The target is acylphosphatase from Eubacteriales.

Target sequence: MNRYFIKVYGRVQGVGFRFNTEYLADHFSLTGWVKNCDDGTVEIEAQGQEDDIEAFKIKIQQGNRFIKVKDVYLKKIDVLYEEKSFRIIY

Starting nanobody, numbered sequentially along its chain: QVQLQESGGGLVQAGGSLRLSCTTSGFTSNNYIMSWFRQAPGEEREFVGAISVITGFTDYADSVKGRFTISRDNAKNTFYLQMNSLKTEDTAVYYCAKIGLGKLVNSPEDYDYWGQGTQVTVSS

Nothing here is measured in a lab: the structures are predicted, and each effect is judged from the computed interface.

The first round tries N106D in the binder's CDR3, and with it the binder is expected to bind far less tightly than the starting design. N106 rests against target K75 and K76 and hydrogen-bonds to the K76 backbone, whereas aspartate only grazes the two lysines. An acid might seem suited to such neighbours, but it lacks the amide's hydrogen-bond donor, which probably matters more here. N106 stays.

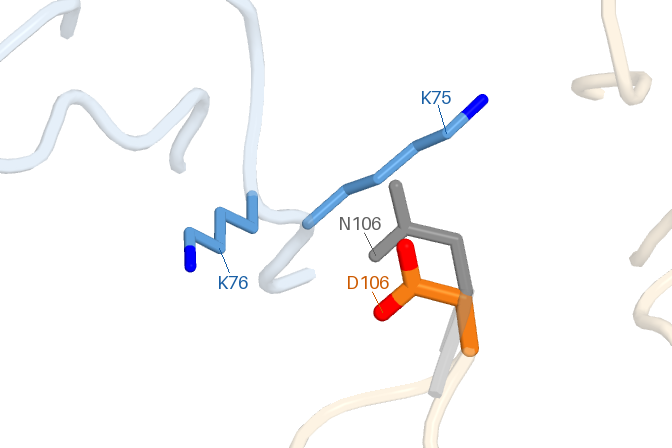
N106D beside target K75 and K76, with the old side chain gray, the new one orange and target residues blue. The close-ups each come from a single predicted structure, whose polar contacts are dashed; the text goes by what most predictions agree on, which may be fewer bonds.

Owing to T55R, in CDR2, the modelled complex strengthens. Arginine keeps threonine's contact with target Y9 and adds a salt bridge to target D71. Its length and positive charge likely explain the gain, and T55R becomes part of the best design so far.

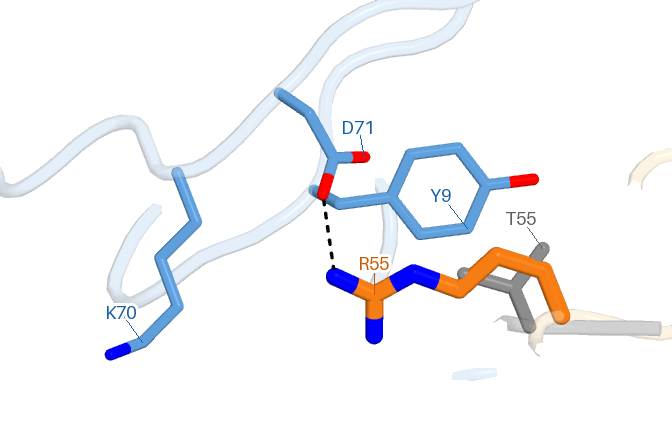
T55R with target Y9, K70 and D71.

After F57W, also in CDR2, the predicted interface is much less stable than that of the best design so far. F57 lies against target K7 and Y73. Tryptophan keeps both and reaches target Y9, but binder D59 stops packing against target K75. The larger ring may gain its contact by disturbing a neighbour, and F57 is retained.

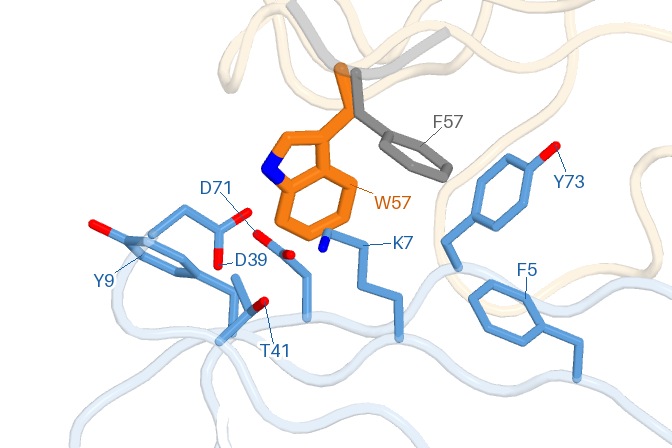
F57W among target residues including K7, Y9 and Y73.

The binder bearing D59E, another CDR2 replacement, is predicted to engage the target far less tightly than the best design so far. D59 sits against target Y73 and K75, hydrogen-bonding to the tyrosine and forming a salt bridge with the lysine. The glutamate variant cannot be placed reliably on the target. Since the charge is unchanged, the position of the carboxylate appears to matter.

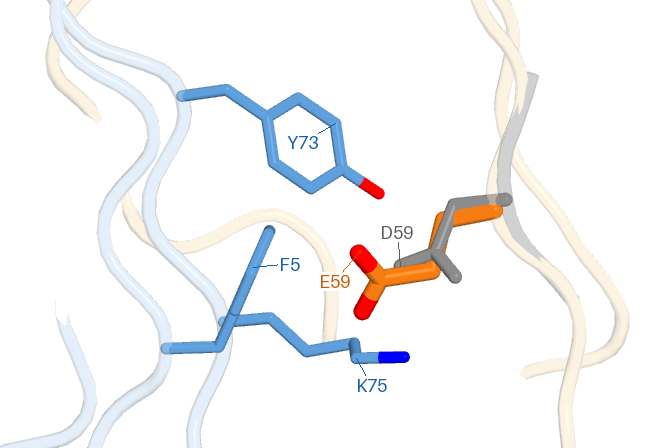
D59E laid onto the earlier design's pose, with target F5, Y73 and K75.

With A50D, in CDR2, the binder is expected to bind much less tightly. In the best design so far, A50 touches target Y73, while aspartate leaves the binding mode uncertain. A plausible cause is the cost of drawing a charged group out of water to sit against an aromatic ring.

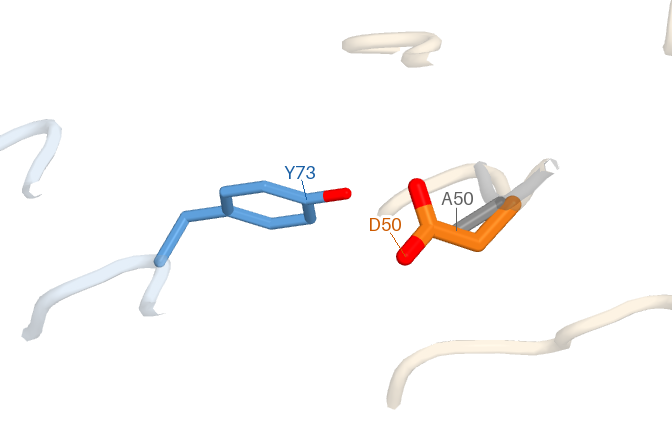
A50D overlaid on the earlier design's pose, beside target Y73.

The next round tries F57I, and the computed complex weakens sharply. Phenylalanine's contacts with target K7 and Y73 give way to a model with no dependable arrangement of the two proteins. Isoleucine is hydrophobic too, so the result suggests that a branched chain is a poor substitute for a flat ring here.

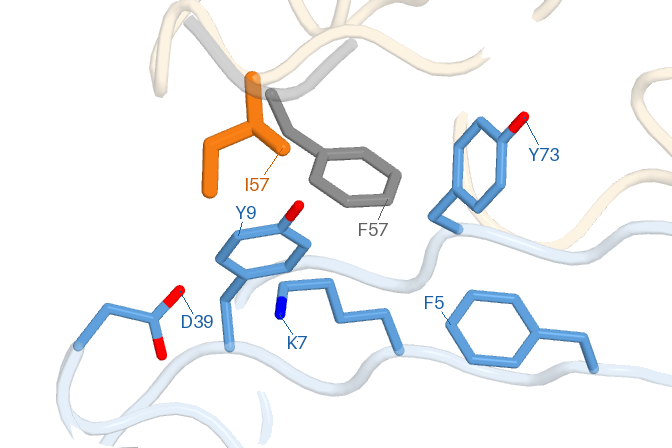
F57I with nearby target residues, including F5, K7 and Y73.

The interface after D59I is predicted to be far less stable. Isoleucine can make neither aspartate's hydrogen bond to target Y73 nor its salt bridge to target K75, and the variant finds no convincing fit. Nonpolar bulk apparently cannot make up for those polar links.

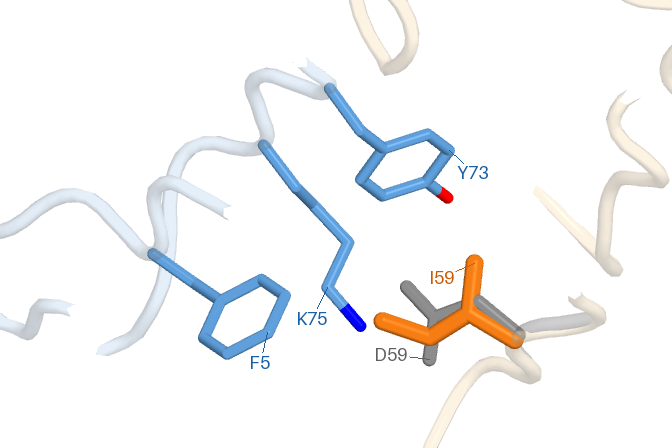
D59I placed on the earlier design's pose, near target F5, Y73 and K75.

Carrying K103D in CDR3, the modelled binder engages the target much less tightly than the best design so far. K103 only brushes target L74, yet with aspartate the binder has no well-defined placement. So faint a contact does not explain the loss. Reversing the charge near a lysine-rich stretch of the target brings no benefit, and an effect on the loop's own shape is only a guess.

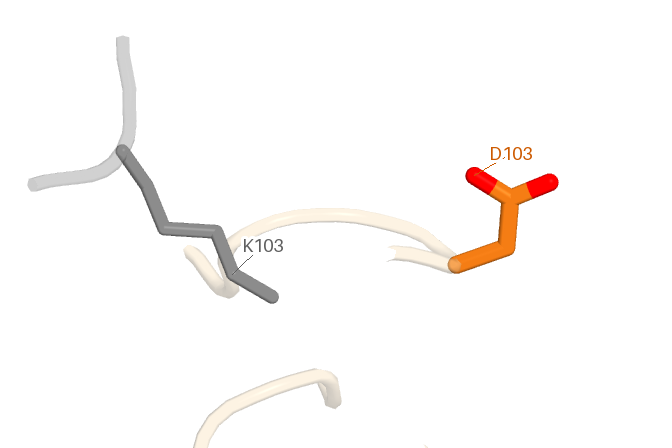
K103D on the earlier design's pose, with no target residue close enough to draw.

With D59P, binding is expected to be far weaker. Proline removes the carboxylate that links target Y73 and K75, and no trustworthy complex emerges. It may also strain the binder's backbone, although the losses with glutamate and isoleucine suggest that removing aspartate is enough. D59 stays.

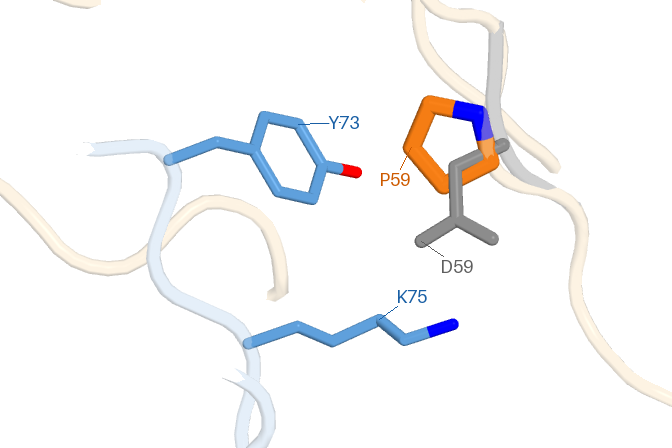
D59P superposed on the earlier design's pose, with target Y73 and K75.

Owing to F57Q, the predicted complex weakens greatly. Glutamine trades the ring's packing against target K7 and Y73 for hydrogen bonds to target Y9 and D39, and binder V105 loses its contact with target K75. The new polar bonds seem to be worth less than the packing given up.

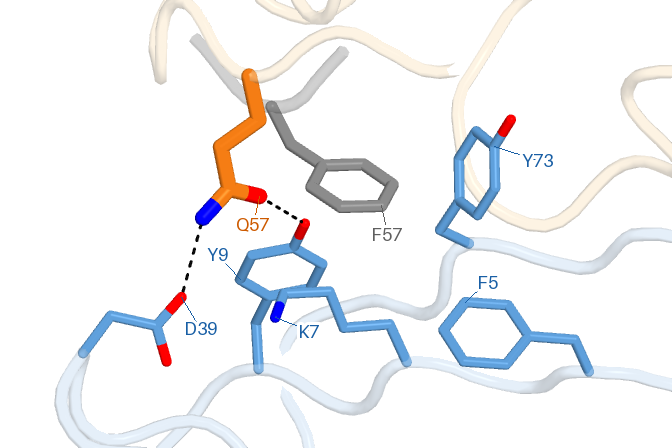
F57Q with target F5, K7, Y9, D39 and Y73.

After A50L, the modelled interface is about as stable as before. Leucine meets target Y73 as alanine does, while binder F57 loses contact with target K7, so any benefit from the extra bulk may be offset. Position 50 seems to accept a larger nonpolar group more readily than an acid. The best design so far keeps A50 and still differs from the start only by T55R.

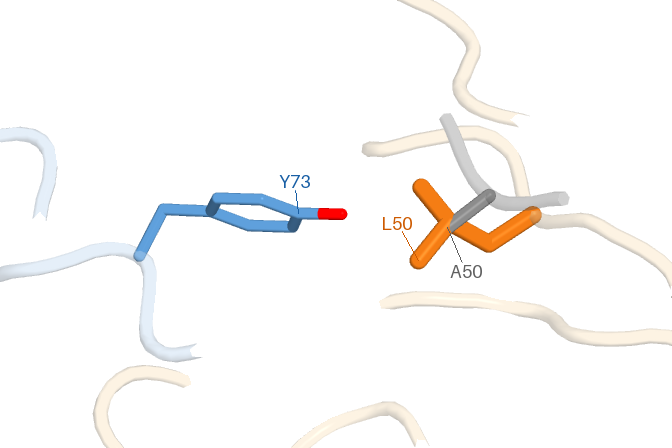
A50L next to target Y73.

The binder bearing V105I, in CDR3, is predicted to hold the target far less tightly than the best design so far. V105 nestles against target Y73 and K75, and its backbone hydrogen-bonds to that of target L74. With isoleucine, the binder's position is unresolved. The added carbon may crowd a snug site and upset the backbone pairing, so even a conservative replacement carries risk. V105 is kept.

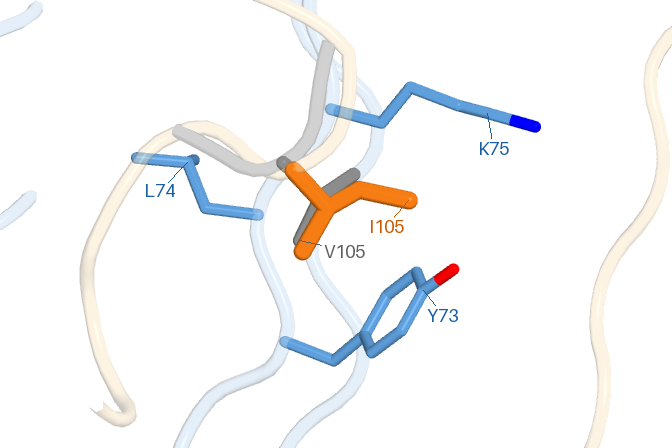
V105I alongside target Y73, L74 and K75.

With S107E, also in CDR3, the binder is expected to bind more tightly. Neither serine nor glutamate makes a lasting contact with the target, so the contacts leave the gain unexplained. Longer-range attraction to target K75 and K76 is one possibility. S107E joins T55R in the best design so far.

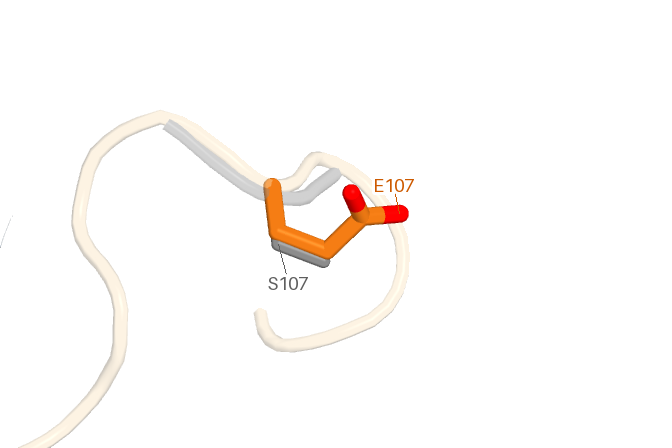
S107E, with no target residue near enough to be shown.

Owing to S52Y, in CDR2, the computed complex strengthens. Serine has no consistent partner on the target, whereas tyrosine leans on target Y9 and hydrogen-bonds to target D71. Binder R55 loses its salt bridge to D71 in the process. Filling unused space at the interface plausibly outweighs that loss, and S52Y is carried forward.

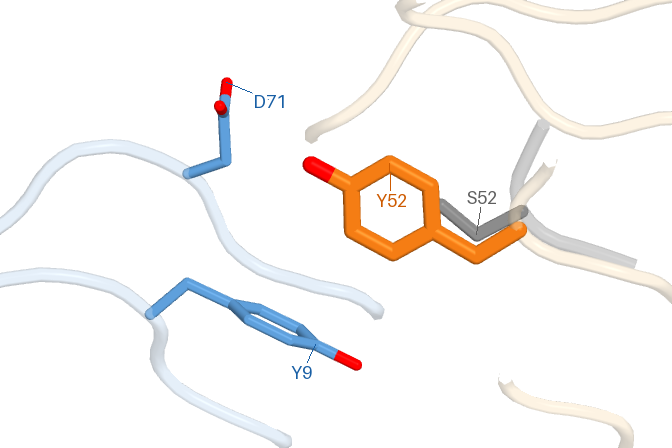
S52Y with target Y9 and D71.

The interface after Y52V is predicted to be about as stable as that of the best design so far. Valine gives up tyrosine's contacts with target Y9 and D71 and sits against target Y73 instead. This suggests that position 52 benefits from added packing, in either direction, and does not depend on the hydrogen bond. With no clear gain from valine, Y52 stays.

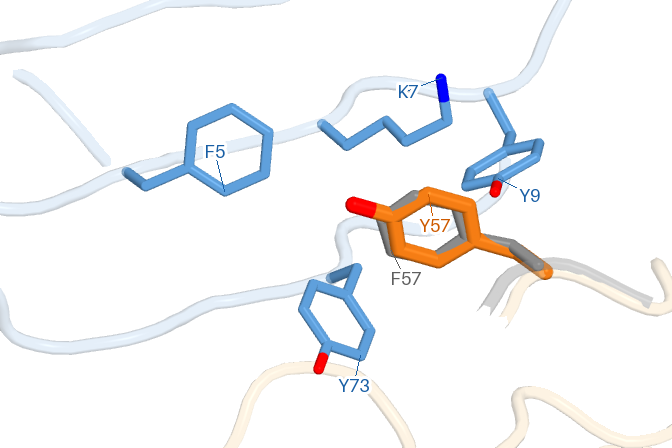
F57Y with target F5, K7, Y9 and Y73.



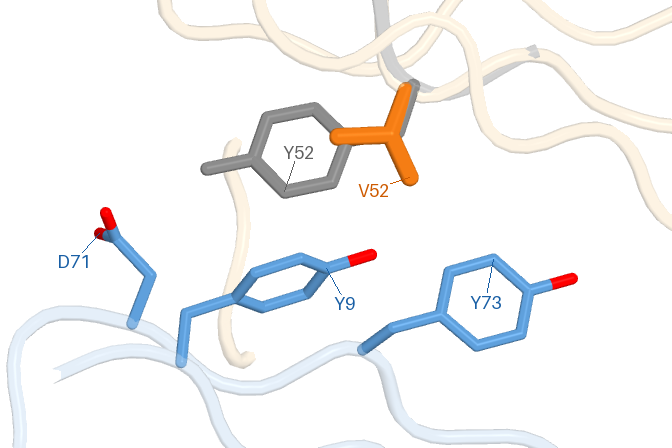
Y52V with target Y9, D71 and Y73.

In the round just before Y52V, made from the same design carrying S52Y, the binder bearing F57Y is predicted to engage the target about as tightly as the best design so far. Tyrosine lies against target K7 and Y73 just as phenylalanine does. The shared six-membered ring appears to be what counts, with the hydroxyl adding little, and F57 is retained.

The best design overall combines S52Y, T55R and S107E, and its predicted binding ranks far above that of the start.

Final sequence: QVQLQESGGGLVQAGGSLRLSCTTSGFTSNNYIMSWFRQAPGEEREFVGAIYVIRGFTDYADSVKGRFTISRDNAKNTFYLQMNSLKTEDTAVYYCAKIGLGKLVNEPEDYDYWGQGTQVTVSS

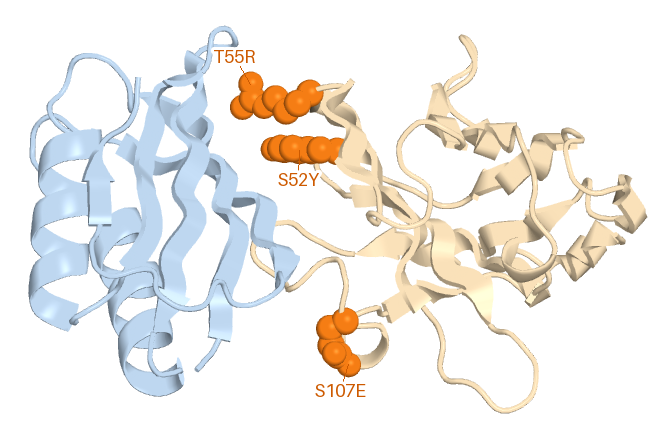
The whole final complex, with the target pale blue, the binder pale orange and the side chains that differ from the start as orange spheres.

On this target, the predictions favor a binder that pairs with the strand running from K70 to K76 and surrounds its Y73. In CDR3, binder G102 and V105 make backbone hydrogen bonds to target V72 and L74, supported by packing from binder L101 and L104. Valine is favored at 105 and asparagine at 106. Around target Y73, the models place binder I33 and prefer a nonpolar side chain at 50, phenylalanine or tyrosine at 57, and aspartate at 59, where it also pairs with target K75.

The predicted gains lie around that core: a side chain that reaches the target at binder position 52, such as tyrosine or valine, arginine at 55, and glutamate at 107. In the final model, R55 still touches target Y9 but lacks its salt bridge and sits near the like charge of target K70, so its value alongside Y52 is uncertain. The predictions argue against aspartate at binder positions 50, 103 and 106, extra bulk at 105, a larger ring or a nonaromatic side chain at 57, and replacing D59, even with glutamate.